Nanobody design against the putative HNH nuclease YajD

The target was YajD, a putative HNH nuclease from Bacillota, and the sequence used may cover only one domain of the protein. The site lay mostly on helices and was rich in basic side chains. The binder was a nanobody (VHH) of 121 residues.

Target sequence: MKIVKAFYKTTRWLKKRERILRRDEYLCQECKRFGKSTTAQTVHHIHPLEDHPEYGYENWNLISLCNPCHGSMHDRTTDELTEIGKRWKERASPPLVENSN

Starting nanobody: QVQLVESGGGLVQAGDSLRLSCAASGLTSRLFEMGWFRQAPGREREFVASITVRSGSTYGTDSVKGRFAISRDNAKNTMYLQMNSLKPEDTAVYYCAADLIGSESAAFDYWGQGTQVTVSS

Predicted starting complex, target first:
């Protein structure tokens, strides 16, 4: 818990967060999937930082979300991924090196 | 490197049906989700429906629920949009779109050229 809190305060994270927001045009990516323009309020780790700290700064593991969509990624009671959260996790994958052309 | 080709558009009367097709080619093993968007003159492009490749889960906008059905033939890498009970407000260019597993962009990045659907009253 303390390690996760300290991570979000680092200069490295703050710079990465801003880069992801710019990549995402400061728009919620879940809303954008449905053609809606909603301002993003957070940058979300698709594979949670606690489970995969090695993915903490990976662009493919980070998306910009509005607060309602961010709240919809985990069940409030169980803290398990919702179907929406699982969809994003299924979609997220390291880039394929052989297809870098 | 996915190419998308739409077909099946045309001019029809209100109440008619049409079926749109979108054939995907190229790096299709990476397909995660395919979708239909539409754009009427003077309006922003809007989401219509989508389907995930592996699970076949479907999503659709409220204005077409009950009238449009999305489906996919995985063997042919072809997505369909069955449009029933067409209304003049469905008149638009319909675009096929695709999203790939592992793409850094969260939006649909691959688009077809579009097929015109015109519904006269």
């Amino acid at each position: 818990m303390k390690i996760v809190k300290a991570f979000y305060k680092t200069t490295r994270w703050l710079k990465k967060r801003e880069r992801i927001l710019r990549r995402d045009e400061y728009l919620c990516q879940e809303c954008k999937r449905f053609g809606k323009s909603t301002t993003a309020q957070t940058v979300h780790h698709i594979h949670p930082l606690e489970d995969h700290p090695e993915y903490g700064y990976e662009n493919w593991n980070l998306i910009s979300l509005c607060n309602p969509c961010h709240g919809s990624m985990h069940d409030r009671t169980t803290d398990e991924l919702t179907e929406i959260g699982k969809r994003w996790k299924e979609r997220a994958s390291p880039p394929l090196v052989e297809n870098s052309n | 490197q996915v190419q998308l080709v739409e077909s099946g558009g045309g001019l029809v009367q209100a109440g008619d049906s049409l079926r749109l097709s979108c054939a995907a080619s190229g790096l299709t093993s990476r397909l995660f989700e395919m979708g239909w968007f539409r754009q009427a003159p003077g309006r922003e492009r809007e989401f219509v429906a989508s389907i995930t490749v592996r699970s076949g889960s479907t999503y659709g906008t409220d204005s077409v629920k009950g009238r449009f059905a999305i489906s996919r033939d995985n063997a042919k890498n072809t997505m369909y949009l069955q449009m029933n009970s067409l209304k003049p407000e469905d008149t638009a260019v319909y675009y096929c779109a695709a999203d790939l597993i592992g793409s850094e962009s969260a939006a649909f990045d691959y688009w077809g050229q579009g097929t015109q659907v015109t519904v006269s009253s």

Residues are numbered sequentially along each chain, without an antibody numbering scheme. All structures and binding changes here were computed, and none was measured.

In the starting model, the nanobody's CDR1, CDR2 and CDR3 all reached the site. They met the target's Gln29, Lys32 and Arg33 in one helical stretch and its Arg87, Trp88, Glu90 and Arg91 in another, while the nanobody's framework residue Phe47 rested against target Phe34. Each mutant was made from the best design so far and compared with it.

Mutant 1. What D99H produced was weaker predicted binding. Asp99, in the nanobody's CDR3, had formed salt bridges with target Arg87 and Arg91 and also lay against Arg91. With histidine there, the complex could not be modelled reliably. Histidine is bulkier and carries no negative charge, so the loss of charge pairing with the arginines was a likely cause.

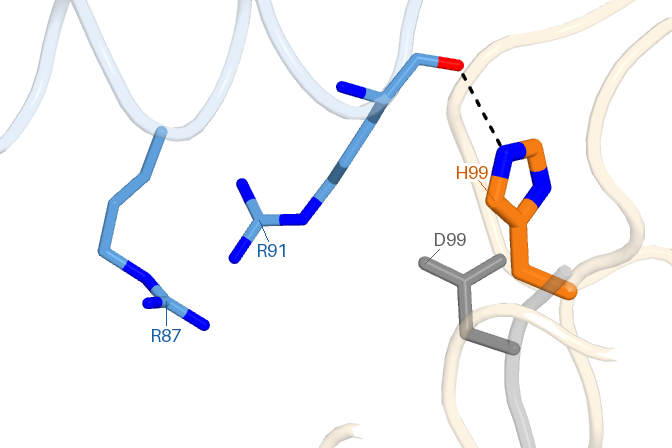
D99H is shown with the old side chain in gray, the new one in orange, and target Arg87 and Arg91 in blue. The close-ups each come from a single predicted structure, whose polar contacts are dashed; the description keeps to bonds found in a majority of the models.

Mutant 2. Predicted binding after E104V was weaker. Glu104 in CDR3 had rested against target Asn59, and the valine mutant gave no dependable binding geometry. A short, branched, nonpolar side chain may have been a poor replacement for a flexible acid beside this polar, basic surface.

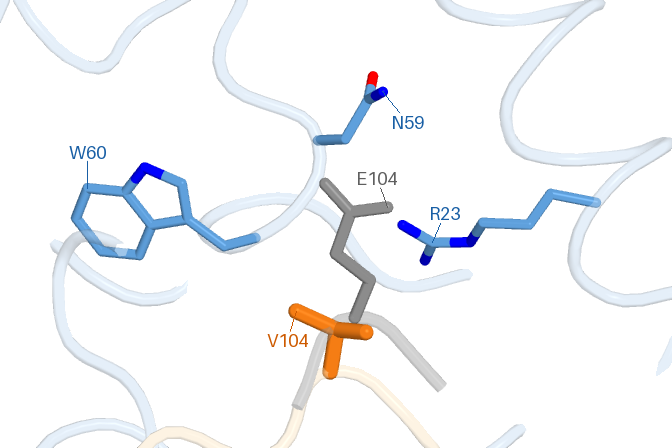
E104V is shown with target Arg23, Asn59 and Trp60.

Mutant 3. Scoring F32S suggested much poorer binding to the target. The ring of Phe32, in CDR1, had lain against target Arg87, Glu90 and Arg91, whose long side chains offer hydrocarbon surface despite their charged tips. Serine was probably too small to cover that surface, and the nanobody's position became uncertain.

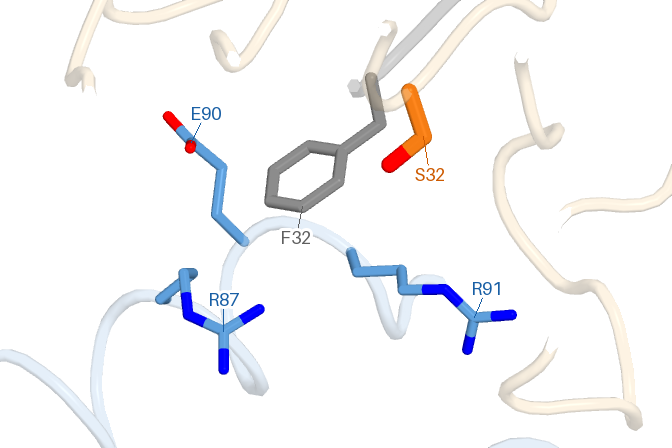
F32S is shown with target Arg87, Glu90 and Arg91.

Mutant 4. Against the best design so far, the F32Y mutant lost heavily on predicted affinity. Tyrosine retained the ring that had touched target Arg87, Glu90 and Arg91, yet no trustworthy complex emerged. An aromatic ring alone was therefore not enough. The added hydroxyl may have lacked room or a hydrogen-bonding partner.

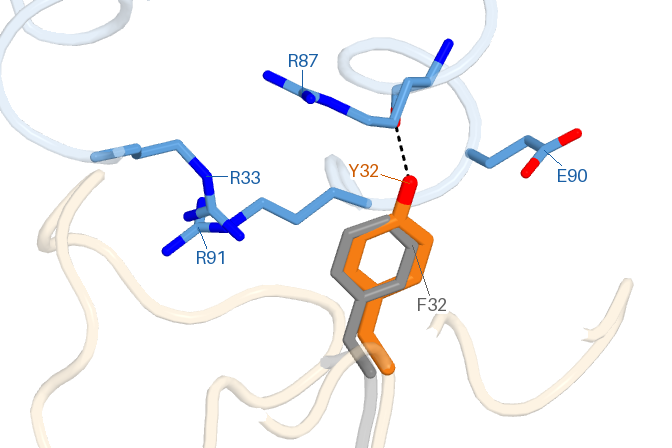
F32Y is shown with target Arg33, Arg87, Glu90 and Arg91.

Mutant 5. In silico, the F32E mutant's affinity declined sharply. Glutamate could in principle have paired with target Arg87 or Arg91, but it removed the ring and put an acid near target Glu90. No reliable arrangement was found, which suggested that nonpolar fit mattered more here than opposite charge.

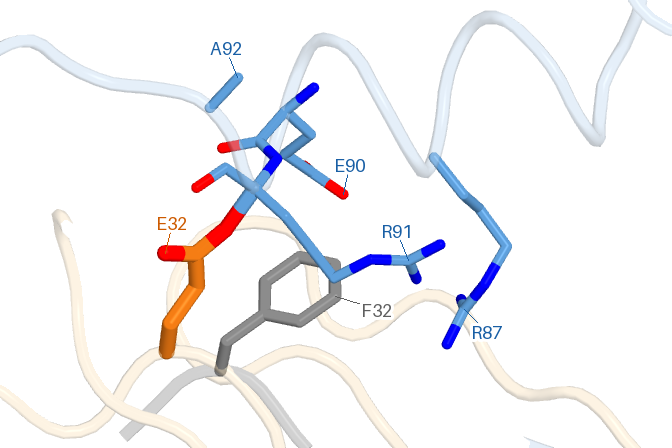
F32E is shown with target Arg87, Glu90, Arg91 and Ala92.

Mutant 6. Modelled binding with D99P worsened greatly, and the nanobody could not be placed with any certainty. Like histidine, proline removed the carboxylate that had paired with target Arg87 and Arg91. It also restricts the backbone and lacks an amide hydrogen, so distortion of CDR3 may have added to the cost.

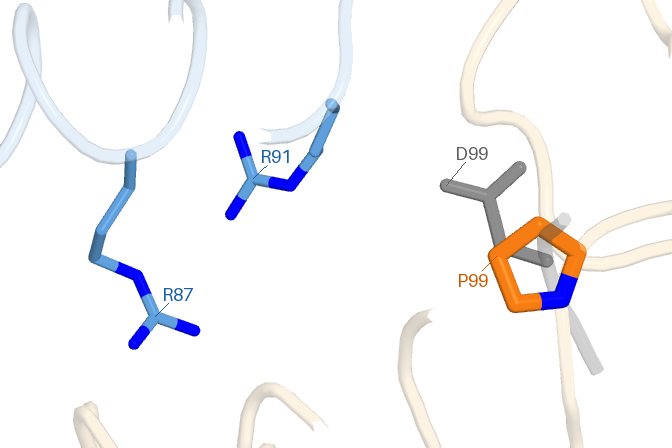
D99P is shown with target Arg87 and Arg91.

Mutant 7. What S103E produced was essentially unaltered predicted binding. Ser103 in CDR3 had hydrogen-bonded to target Arg91 through the backbone, and glutamate kept that bond, which plausibly explained the tolerance. Elsewhere in the nanobody, Asp99 traded its salt bridge with target Arg87 for one with Arg33, Thr52 met Arg87, and Ala106 gained a backbone hydrogen bond to Arg33. The change was not kept.

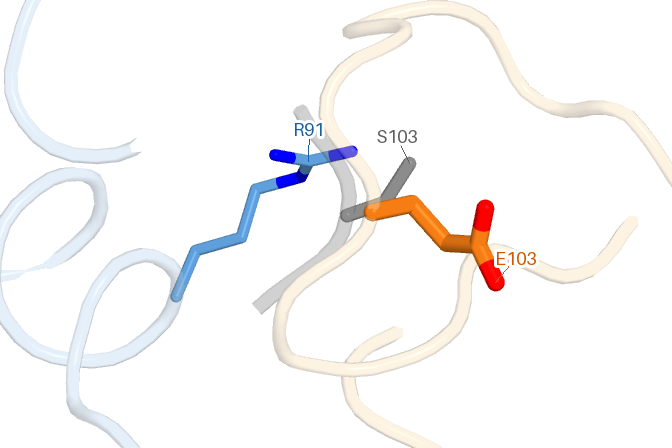
S103E is shown with target Arg91.

Mutant 8. Predicted binding after F32L was far weaker. Leucine preserved the nonpolar character of the side chain that faced target Arg87, Glu90 and Arg91, but this complex too was left unresolved. Together with the serine, tyrosine and glutamate results, this pointed to a need for the particular size and flat, nonpolar shape of phenylalanine.

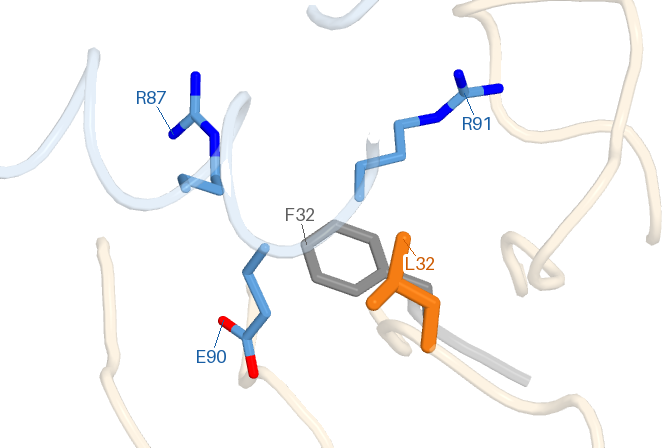
F32L is shown with target Arg87, Glu90 and Arg91.

Mutant 9. Scoring F108W suggested better binding to the target. Phe108 in CDR3 had only grazed target Arg33, whereas tryptophan lay against that residue and hydrogen-bonded to its backbone. The larger ring and its NH donor, which phenylalanine lacks, probably accounted for the gain. Nearby, the nanobody's Ala106 shifted its contact from target Gln29 to Lys32. This mutant became the best design so far.

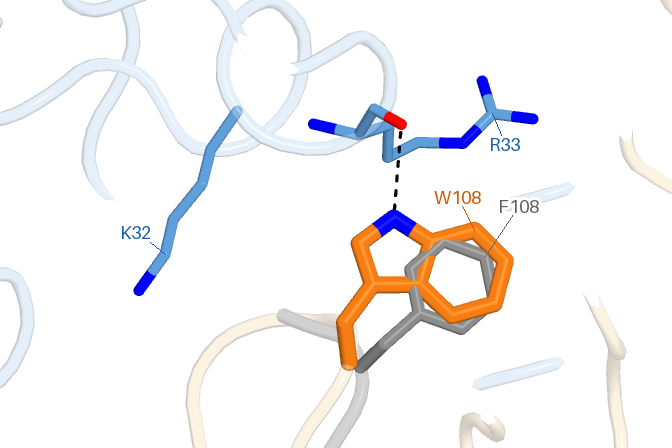
F108W is shown with target Lys32 and Arg33.

Mutant 10. Against the best design so far, the L100F mutant roughly tied on predicted affinity. Leu100 in CDR3 had made only glancing contact with target Arg91, and phenylalanine did no more, so the ring apparently had little to work with. The nanobody's Ala106 left target Lys32 for Gln29 and Arg33, with a backbone hydrogen bond to Gln29, while its Asp99 no longer lay against Arg91. Leucine was retained.

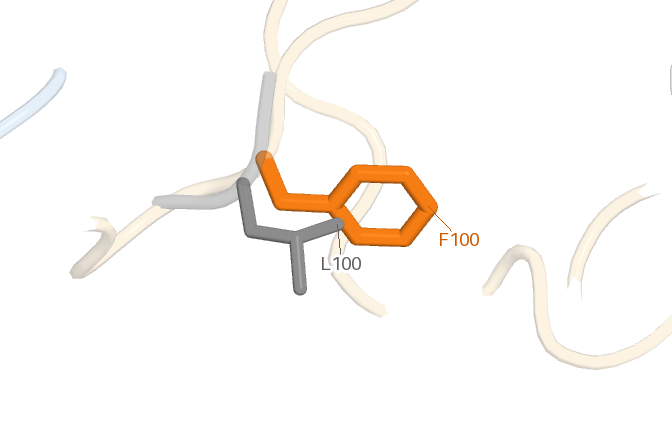
L100F is shown with no target residue close enough to be drawn.

Mutant 11. In silico, the E104K mutant's affinity declined. In the design carrying Trp108, Glu104 had made a backbone hydrogen bond to target Arg23 and touched Asn59 and Trp60. Lysine held no lasting contact with the target. The nanobody's Ser103 also lost its backbone bond to target Arg91, and its Asp99 swapped Arg87 for Arg33 and lay less closely on Arg91. New contacts from binder Tyr59 to target Arg87 and from binder Ala106 to Gln29 did not compensate. As with valine, losing the acid seemed costly, and repulsion from Arg23 may have contributed.

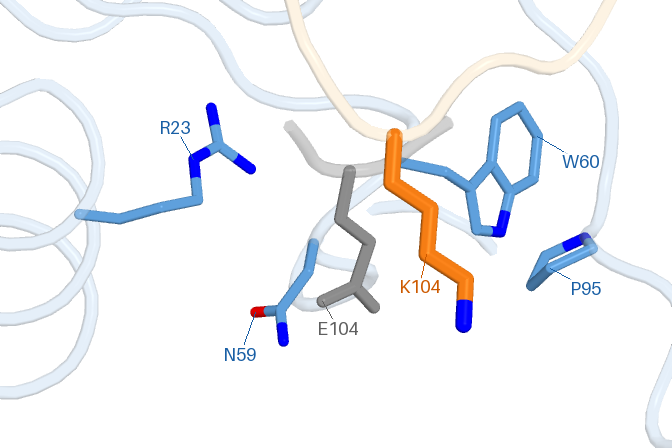
E104K is shown with target Arg23, Asn59, Trp60 and Pro95.

Mutant 12. Modelled binding with A107D held about level. Ala107 in CDR3 had brushed target Gln29, Lys32, Arg33 and Arg91, and aspartate formed a salt bridge with Lys32. The nanobody's Glu104, however, lost its backbone bond to target Arg23, while its Asp99, Tyr59 and Ala106 shifted as in mutant 11. These shifts, or the cost of stripping water from the charges, may have offset the new bridge. The change was not kept.

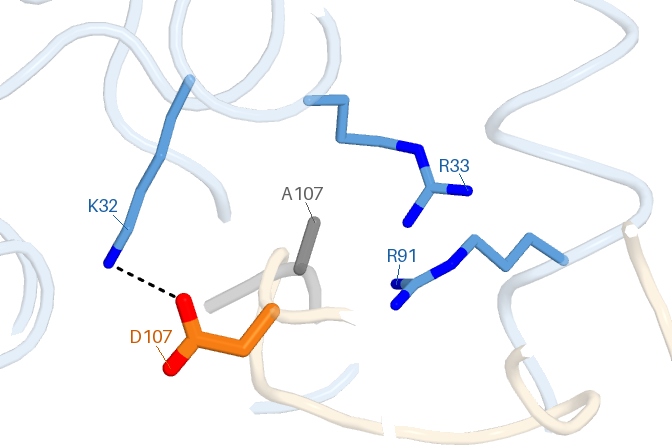
A107D is shown with target Lys32, Arg33 and Arg91.

Mutant 13. What L100K produced was tighter predicted binding. Lysine, like leucine, scarcely reached target Arg91. Elsewhere, binder Arg30 met target Leu96 and binder Tyr59 met Arg87. The nanobody's Asp99 exchanged Arg87 for Arg33 and lay less closely on Arg91, and its Glu104 lost the backbone bond to Arg23. Most of these shifts had also appeared in mutants that did not improve, so the contacts did not clearly explain the gain. The best design so far now carried L100K/F108W.

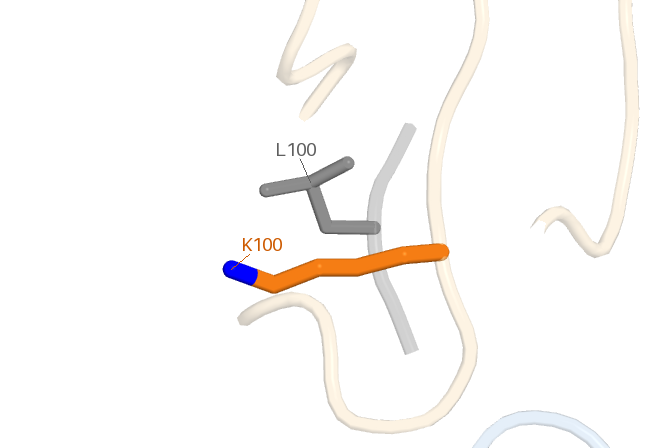
L100K is shown with no target residue close enough to be drawn.

Mutant 14. Predicted binding after A107G was weaker. By this stage the nanobody's Ala107 made backbone hydrogen bonds to target Arg33 and Arg91, and glycine kept only the one to Arg91. Binder Ala106 picked up a backbone bond to Arg33 but lost that to Gln29, and binder Ser105 lost its hydrogen bond to Arg23 and its contact with Gln29. Since aspartate had been tolerated, having a side chain here may have helped to hold the loop in shape.

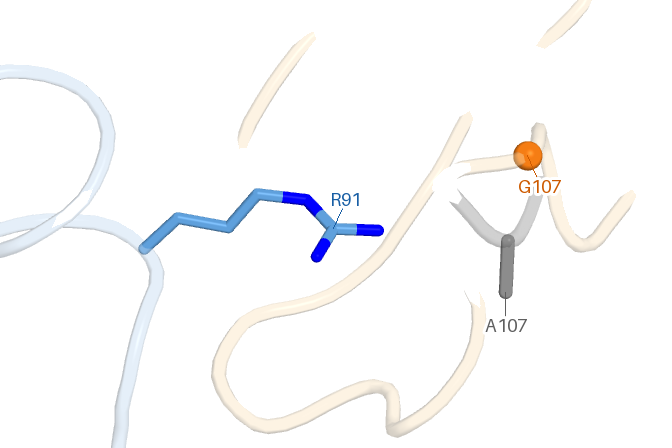
A107G is shown with target Arg91.

Mutant 15. Scoring G102Y suggested far poorer binding to the target. Gly102 in CDR3 had come close enough to target Arg91 for their backbones to hydrogen-bond, and the tyrosine mutant yielded no credible complex. A large ring probably could not fit so near the target chain, or the loop needed a backbone conformation that glycine adopts more easily.

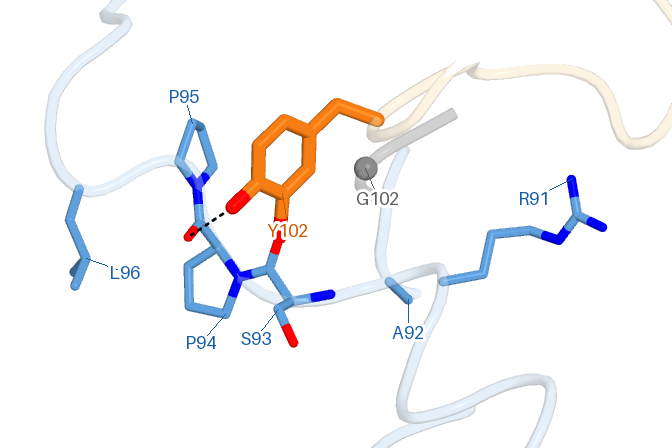
G102Y is shown with target residues Arg91 through Leu96.

Mutant 16. Against the best design so far, the A106G mutant won on predicted affinity. Ala106 in CDR3 had touched target Gln29, Lys32 and Arg33 and made a backbone hydrogen bond to Gln29. Glycine kept only that bond, and binder Ser105 lost its hydrogen bond to target Arg23. These losses did not explain an improvement, although removing the methyl group may have relieved crowding or backbone strain. The change was kept.

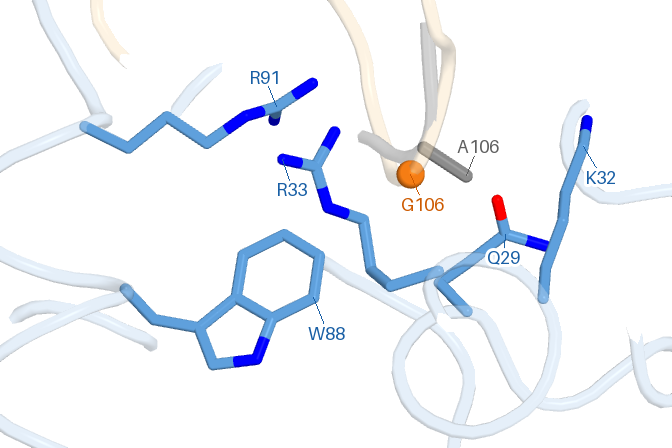
A106G is shown with target Gln29, Lys32, Arg33, Trp88 and Arg91.

The best design overall carried L100K/A106G/F108W. It was predicted to bind far better than the starting nanobody, and its interface was modelled with confidence.

Final nanobody: QVQLVESGGGLVQAGDSLRLSCAASGLTSRLFEMGWFRQAPGREREFVASITVRSGSTYGTDSVKGRFAISRDNAKNTMYLQMNSLKPEDTAVYYCAADKIGSESGAWDYWGQGTQVTVSS

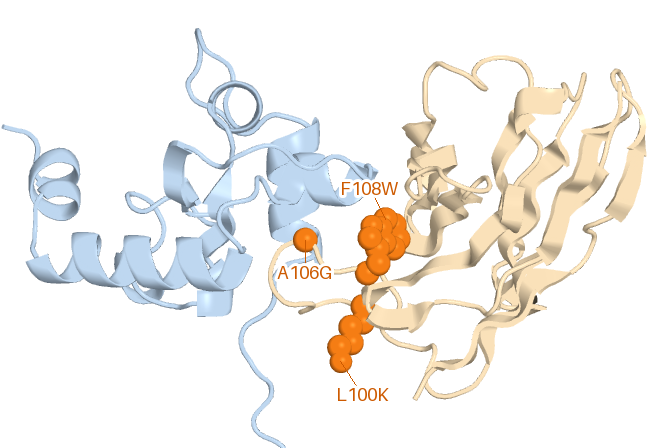
The whole final complex is shown with the target in pale blue, the nanobody in pale orange, and the side chains that differ from the start as orange spheres.

The predictions favored a binder built around the target's arginines. Nanobody Phe32 covered target Arg87, Glu90 and Arg91, and Trp108 supplied both a broad ring and a hydrogen bond at Arg33. Acids suited positions 99 and 104: in the final model, Asp99 paired with target Arg33 and Arg91, and Glu104 with Arg23. Binder Glu33, which bridged target Arg33 and Arg87, and binder Phe47 and Tyr59, which lay against Phe34, also contributed contacts but were never varied.

The rest of the interface relied largely on backbone hydrogen bonds from nanobody residues 102, 103 and 105 to 107 to target Gln29, Arg33 and Arg91. The predictions favored glycine at 102 and 106, alanine over glycine at 107, and, for unclear reasons, lysine at the peripheral position 100. They argued against replacing Phe32, even with a close relative, removing the acid at 99 or 104, or adding bulk at 102. Extra acids at 103 or 107 brought no predicted benefit, despite the basic character of the site.